Designing a nanobody against Rpo4

The target is Rpo4, a subunit of archaeal DNA-directed RNA polymerase: MAKYLTLAEVKDILREENEKRDLNSLQKSALAHAEEFAKLSAEDSRKLVEELMQLDFVDERHAVKIADILPIHPDQVRVLYTKEKIVLPPEDIKKILDIVAKYI

The starting binder is a nanobody of 126 residues: EVQLVESGGGLVQAGDSLRLSCTASGRTSSIHRMAWFRQAPGKEREFVSVIILVLDITDYADSVRGRFSISADSAKNTVYLQMNSLKPEDTAVYYCAVVGLGKATKSTLERKVTHWGQGTQVTVSS

Computed backbone of the complex, before any changes:
Amino acid sequence: MAKYLTLAEVKDILREENEKRDLNSLQKSALAHAEEFAKLSAEDSRKLVEELMQLDFVDERHAVKIADILPIHPDQVRVLYTKEKIVLPPEDIKKILDIVAKYI
Amino acid sequence: EVQLVESGGGLVQAGDSLRLSCTASGRTSSIHRMAWFRQAPGKEREFVSVIILVLDITDYADSVRGRFSISADSAKNTVYLQMNSLKPEDTAVYYCAVVGLGKATKSTLERKVTHWGQGTQVTVSS
């Protein structure tokens, strides 16, 4: 089953839920955050996640983070992997940035 | 491809409880929303419950609200329907379904189903 949603997907889902009933405080905070920071449509954000995951070194967790951030510089990519103590080769960082560039 | 296998159906008496399970296999990373539907003899299939897995957002048909509870165990790729205080009118074949994301009401949700299970029979006697 899916473990992660992009901010654009969270935004669309919580807006639809809010049409049906009032959101609780955690949901309101999540919607406010997603409304402020989501950049792509939900459809395009999911397409980007799927394209990134064609790279065998990109898992769903990082693909979703990359789709939310839309990095344009290698340092933005490196920061996403620092917590896991993973150092990506420059060629792999370039593959990520080239894919993301299609969506900017 | 996604495959769905339901289990846990059976014959029970009014007031009893049952727990249905639906285990997904195959390309499960694409499953974001799952639902239960049911079809009683001679009637159209109807919505029972839905869950959006990551956000744990649930909804229910009015006829089951307060008696049925949908939940998920992502580690087991399984969605459950806990059915309490069963009534004879709950007698039906219960279907598990994968539902694509996108705007839908309770009455239109079935149009977004992408995969169906084979169904499990629940019979509630007086």

The site combines the target's N-terminal stretch with nearby helices. The binder's first variable loop, CDR1, hydrogen-bonds to the backbone of target Met1 and Ala2. CDR2 covers the target's hydrophobic Leu5, Ile13 and Leu14, while CDR3 reaches its acidic Glu16 and Glu19. Numbering runs sequentially along each chain, with no antibody scheme.

Each variant mutates the best binder so far, called the working design. However plausible they look, all structures and binding outcomes here are computed, not measured.

Problem: With Asp59Glu, is the binder predicted to become less sticky toward the target?

Solution: Yes, less sticky in the model, so Asp59 stays. Both side chains form a salt bridge with target Arg21, and the contacts do not explain the decline.

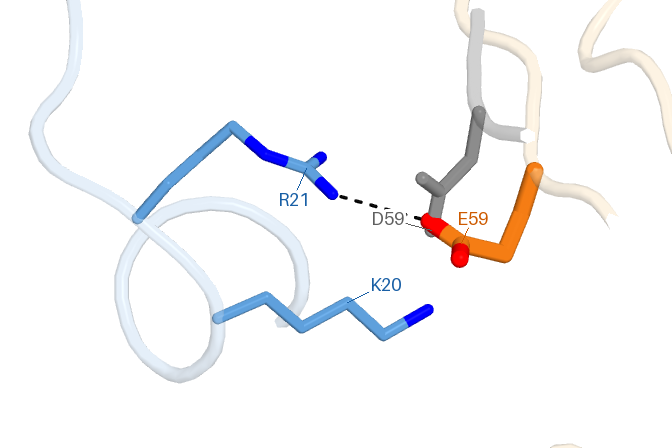
Asp59Glu beside target Lys20 and Arg21, with the old side chain gray, the new one orange and target residues blue. In every panel, a dashed line is a polar contact in that particular model; some don't hold up in repeat predictions, and the text doesn't count them.

Problem: Is Ile52Lys + Leu53Tyr + Leu109Tyr likely to hurt the interaction?

Solution: Yes, it is predicted to hurt badly and is dropped. Binder Ile52 and Leu53 originally rest on target Ile13 and Met1, while binder Leu109 has no lasting partner. The variant cannot be placed reliably, and no single mutation can be blamed.

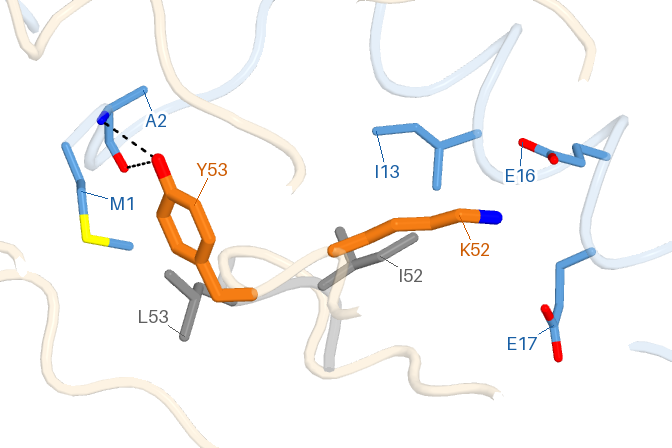
Ile52Lys + Leu53Tyr with target Met1, Ala2, Ile13, Glu16 and Glu17.

Problem: Does Ile57Tyr undermine what the working design already does well?

Solution: Yes, it severely undermines predicted binding, so Ile57 stays. The isoleucine lies against target Glu17, whereas tyrosine leaves no convincing bound arrangement. An aromatic ring may be too bulky here.

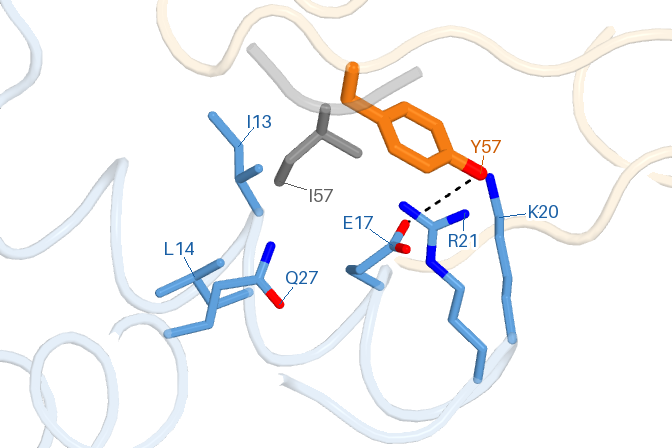
Ile57Tyr among target Ile13, Leu14, Glu17 and Gln27.

Problem: Say whether His32Ile + Ile52Lys + Leu53Tyr raises predicted binding.

Solution: It does, and this becomes the working design. Where binder His32 touched target Ala2 and hydrogen-bonded to Arg46, isoleucine sits against target Leu5, Glu9 and Arg46. Binder Lys52 retains the contact with target Ile13 and adds a salt bridge to Glu16, despite the nearby positive Lys20. Binder Tyr53 still covers target Met1 and adds a hydrogen bond to the Ala2 backbone.

The mutations at 52 and 53 fared badly alongside Leu109Tyr, so their value seems to depend on their company.

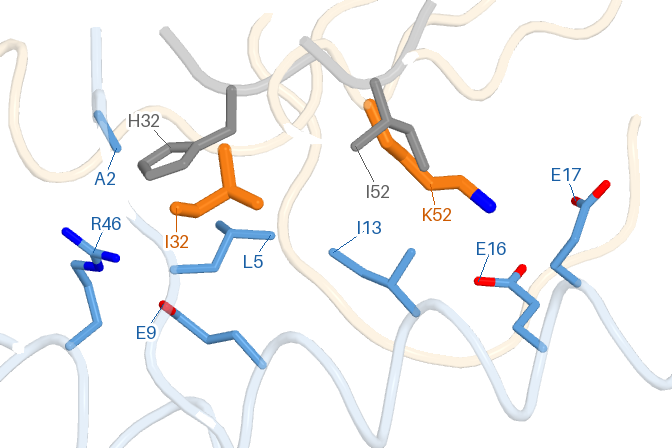
His32Ile + Ile52Lys with target Leu5, Glu9, Ile13, Glu16 and Arg46.

Problem: Is Ile57Leu + Asp59Glu + Gly102Lys + Arg111Glu expected to increase affinity?

Solution: Yes, an increase is expected, and all four mutations are carried forward. Binder Leu57 stays against target Glu17. Binder Asp59 only grazed target Lys20 and Arg21, but the longer glutamate forms a salt bridge with Lys20. Binder Lys102 and Glu111 find no stable partner. Elsewhere, binder Lys52 switches to target Glu17, and binder Lys112 pairs with target Glu16. Asp59Glu alone was unfavourable earlier, and its share of this gain is unknown.

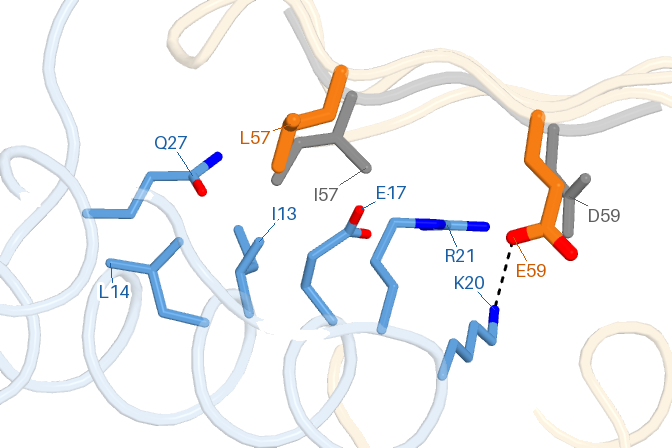
Ile57Leu + Asp59Glu near target Glu17, Lys20 and Arg21.

Problem: Is complex formation favoured or disfavoured by Leu57Asn?

Solution: Strongly disfavoured in the prediction, so Leu57 remains. Asparagine loses leucine's contact with target Glu17, and binder Lys52 loses its salt bridge to that residue. A nonpolar side chain probably suits the carbon stem of the glutamate better than a polar amide does.

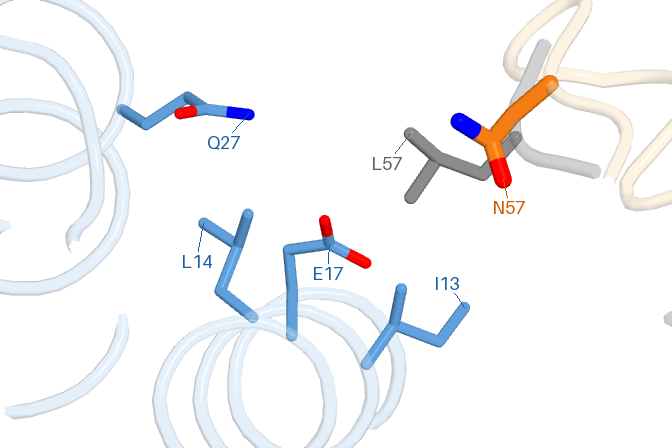
Leu57Asn with target Ile13, Leu14, Glu17 and Gln27.

Problem: With Tyr53Phe + Leu55Ile + Leu101Thr, does the binder become less sticky?

Solution: Yes, it is predicted to be far less sticky and is set aside. Lacking the hydroxyl, binder Phe53 makes no hydrogen bond to target Ala2. Binder Leu55 covered target Leu5, Ile13 and Leu14, but isoleucine only brushes the first two. Binder Leu101 spanned target Glu9, Asp12, Ile13 and Ala42, while the smaller threonine keeps only Ala42. Any of these losses could contribute.

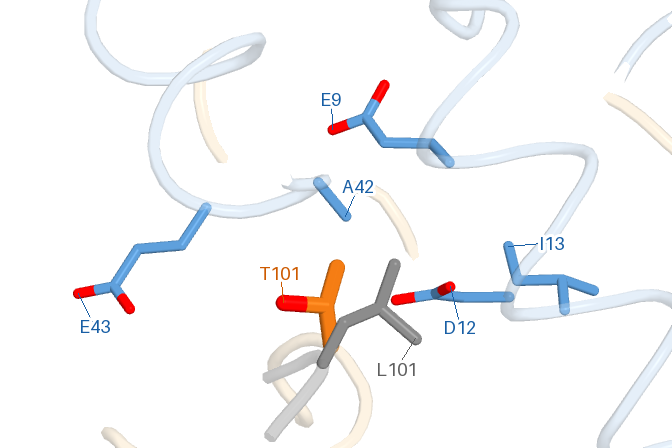
Leu101Thr beside target Glu9, Asp12, Ile13 and Ala42.

Problem: Is Ser29Gly + Lys52Arg + Val54Ile + Lys106Ile likely to hurt the interaction?

Solution: Yes, predicted binding weakens, and the working design stands. Binder position 29 loses its backbone hydrogen bond to target Arg46. Binder Arg52 pairs with target Glu16 instead of Glu17, while binder Arg33 loses its own bridge to that Glu16, perhaps through competition. Binder Ile54 touches more of the target's N-terminal stretch without rescuing the variant, and position 106 stays unengaged.

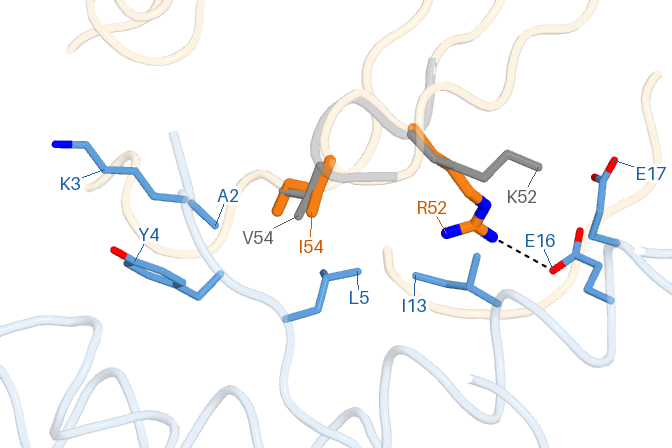
Lys52Arg + Val54Ile with target Ala2 through Leu5, Glu16 and Glu17.

Problem: Does Ile32His + Val54Ile + Glu59Asp + Lys102Gly undermine the working design?

Solution: Yes, heavily according to the model, and it is discarded. Three mutations restore starting residues, removing binder Ile32 from target Leu5 and Glu9, and binder Glu59 from target Lys20. No dependable complex emerges to show which change matters most.

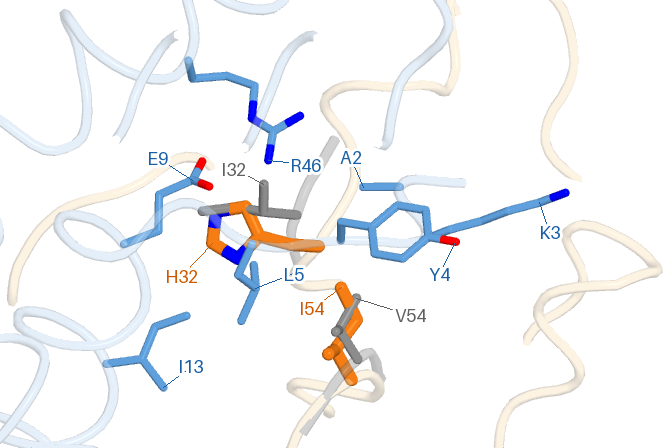
Ile32His + Val54Ile near target Ala2, Leu5, Glu9 and Arg46.

Problem: Say whether Leu109Tyr raises predicted binding.

Solution: It does, and it joins the working design. Leucine had no lasting target contact, whereas tyrosine hydrogen-bonds to target Lys20. Its longer reach and polar tip plausibly explain the gain. This mutation also belonged to an earlier rejected trio, so a group's failure need not condemn each member.

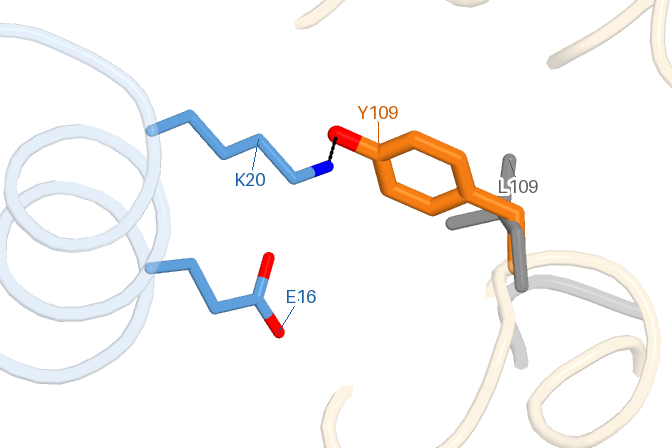
Leu109Tyr beside target Glu16 and Lys20.

Problem: Is Ile31Val + Leu55Arg + Glu59Asp + Tyr109Phe expected to increase affinity?

Solution: No; a large decrease is expected, and nothing is kept. The variant has no trustworthy placement. It puts a charge where binder Leu55 meets hydrophobic target residues, removes the hydroxyl that bonds to target Lys20, and shortens side chains touching target Met1 and Lys20, leaving several possible causes.

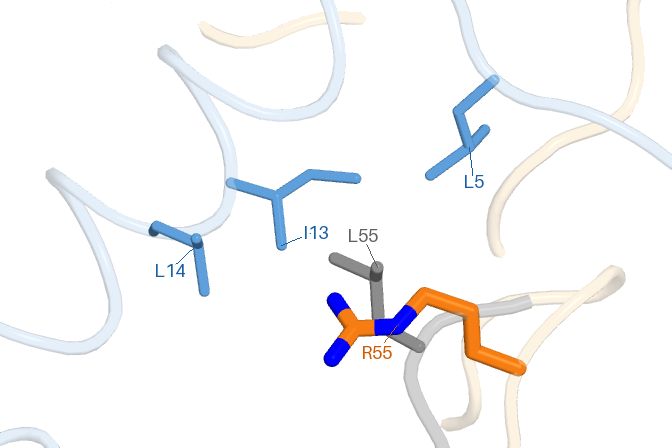
Leu55Arg, overlaid on the earlier design's pose, with target Leu5, Ile13 and Leu14.

Problem: Is complex formation favoured or disfavoured by Ser30Lys + Arg33Thr + Leu55Arg + Lys102Tyr?

Solution: Strongly disfavoured in the model, so the working design holds. Again no clear binding mode appears. Threonine cannot replace the salt bridge from binder Arg33 to target Glu16, and binder Lys102, by now touching target Glu43, is also replaced. Leu55Arg is a suspect because the previous variant shares it.

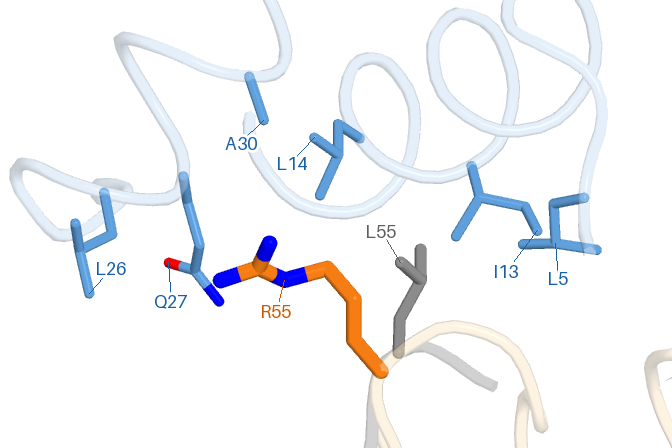
Leu55Arg, superimposed on the earlier design's pose, near target Leu5, Ile13, Leu14, Leu26, Gln27 and Ala30.

Problem: With Leu55Arg alone, does the binder become less sticky?

Solution: Yes, far less sticky by prediction, so Leu55 stays. This mutation is enough to leave the complex without a reliable arrangement. Target Leu5, Ile13 and Leu14 offer a greasy surface that suits leucine but presumably cannot compensate for burying a charge.

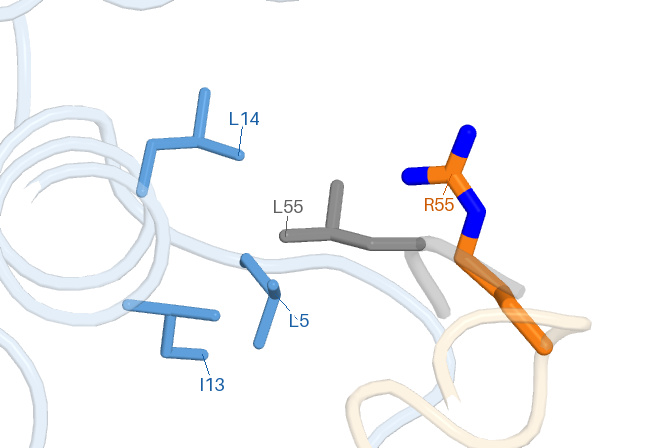
Leu55Arg, laid over the earlier design's pose, facing target Leu5, Ile13 and Leu14.

Problem: Is Ile31Leu + Arg33Lys + Val54Leu + Glu59Asp likely to hurt the interaction?

Solution: Yes, it is predicted to hurt and is not adopted. Binder positions 31 and 33 keep their partners, Leu54 spreads over target Ala2 through Leu5, and binder Asp59 bridges to target Lys20 and Arg21. Some contacts disappear, including binder Met34 with target Met1 and binder Leu101 with target Asp12, but this mixed picture gives no clear explanation.

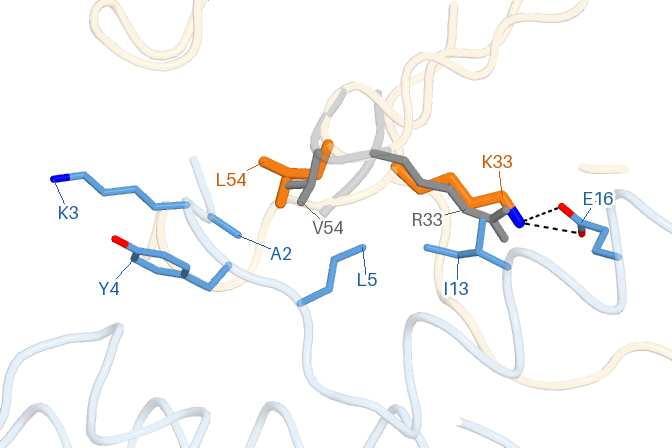
Arg33Lys + Val54Leu with target Ala2 through Leu5, Ile13 and Glu16.

Problem: Does Ser29Asn + Ile31Leu + Leu57Trp + Lys112Ser undermine the working design?

Solution: Yes, predicted binding falls sharply, and the variant is dropped. Binder Trp57 reaches beyond target Glu17 to Ile13, Leu14 and Gln27, but binder Leu55 loses target Leu14, which suggests crowding. Binder Ser112 also gives up lysine's salt bridge to target Glu16. Binder positions 29 and 31 retain their backbone hydrogen bonds, though their mutations cannot be cleared of blame.

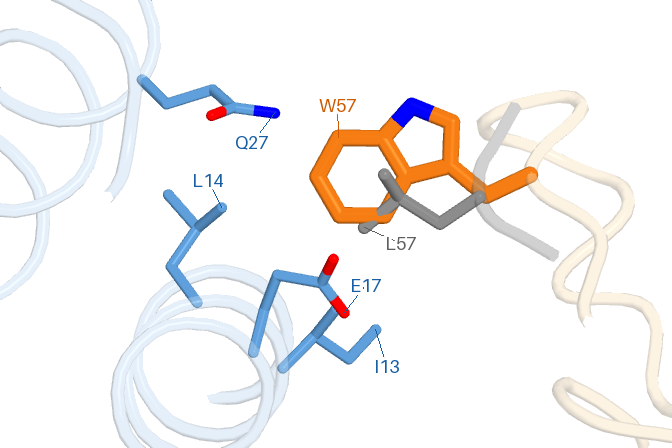
Leu57Trp among target Ile13, Leu14, Glu17 and Gln27.

Problem: Say whether Ile31Phe + Ile32Gln + Tyr53Phe raises predicted binding.

Solution: It doesn't; it lowers it greatly, and none is retained. Binder Phe31 no longer rests on target Met1. Binder Gln32 exchanges packing against target Glu9 for a hydrogen bond, and binder Phe53 loses the bond to the target's Ala2 backbone. The new polar contact apparently cannot offset the combined disruption.

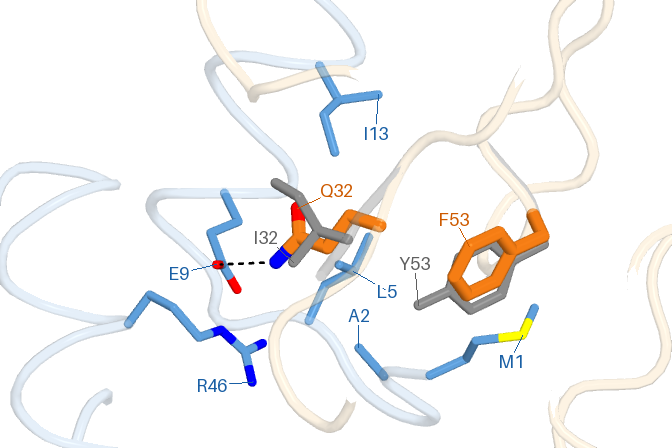
Ile32Gln + Tyr53Phe near target Met1, Ala2, Leu5 and Glu9.

Problem: Is Leu57Met expected to increase affinity?

Solution: No; about the same affinity is expected, so Leu57 stays. Methionine keeps the contact with target Glu17 and picks up target Leu14 as binder Leu55 lets go of it. A flexible, nonpolar side chain of similar size seems an acceptable substitute.

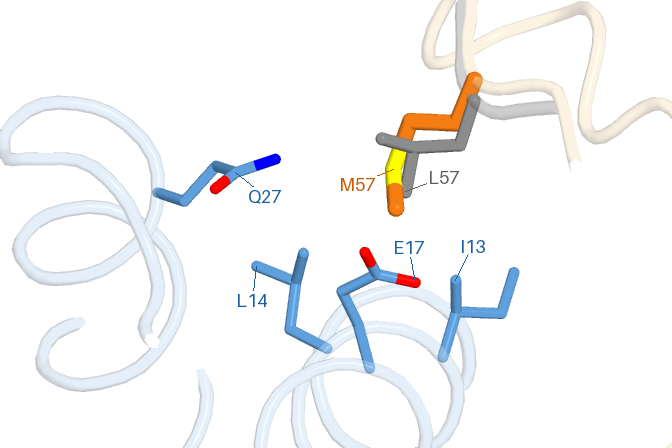
Leu57Met with target Ile13, Leu14, Glu17 and Gln27.

Problem: Is complex formation favoured or disfavoured by Tyr53Leu + Leu57Lys + Glu59Asp + Lys106Arg?

Solution: Strongly disfavoured by prediction, leaving the working design unchanged. Binder Leu53 keeps target Met1 but loses Ala2. Binder Lys57 might seem a natural partner for target Glu17, yet it only skims target Gln27. Binder Asp59 still pairs with target Lys20, and binder position 106 remains unengaged, so the changes at 53 and 57 are the likelier causes.

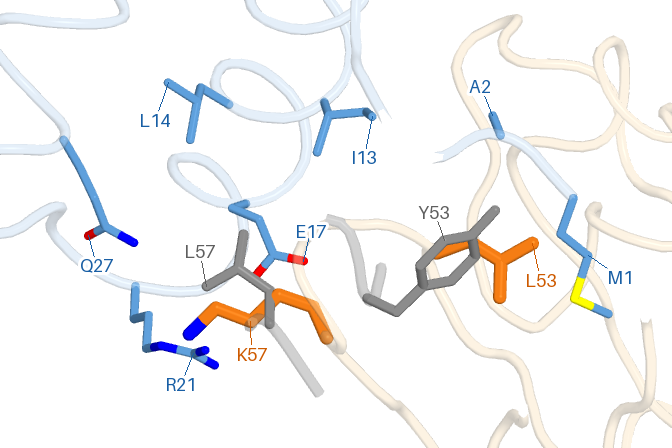
Tyr53Leu + Leu57Lys with target Met1, Ala2, Glu17 and Gln27.

The best design overall carries His32Ile + Ile52Lys + Leu53Tyr + Ile57Leu + Asp59Glu + Gly102Lys + Leu109Tyr + Arg111Glu. It is predicted to bind far better than the start, with a confidently modelled interface.

Its sequence is: EVQLVESGGGLVQAGDSLRLSCTASGRTSSIIRMAWFRQAPGKEREFVSVIKYVLDLTEYADSVRGRFSISADSAKNTVYLQMNSLKPEDTAVYYCAVVGLKKATKSTYEEKVTHWGQGTQVTVSS

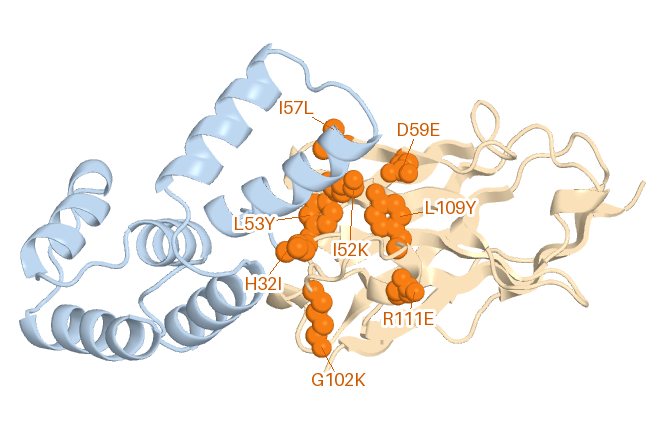
The whole final complex, with the target pale blue, the binder pale orange and side chains that differ from the start as orange spheres.

Against this target, the predictions favour a hydrophobic centre. Binder Leu55 covers target Leu5, Ile13 and Leu14, supported by binder Ile32 and Leu101. Binder position 57 prefers a medium-sized nonpolar side chain, such as leucine or methionine, against target Glu17. At the target's Met1 and Ala2, the favoured design combines backbone hydrogen bonds from binder Thr28 and Ile31 with a tyrosine at 53 that supplies both a ring and a hydroxyl.

Around that centre, the predictions favour complementary polar groups. Binder Arg33 and Lys112 meet target Glu16, binder Lys52 meets target Glu17, and binder Arg27 meets target Glu50. Target Lys20 takes a salt bridge from binder Glu59 and a hydrogen bond from Tyr109, the only adopted change whose benefit is shown on its own.

The clearest things to avoid in the binder are arginine at 55 and tyrosine or asparagine at 57. Grouped mutations argue more tentatively against removing the hydroxyl at 53, making 32 polar, enlarging Val54, or placing tryptophan or lysine at 57. Touching more of this target does not by itself improve predicted binding.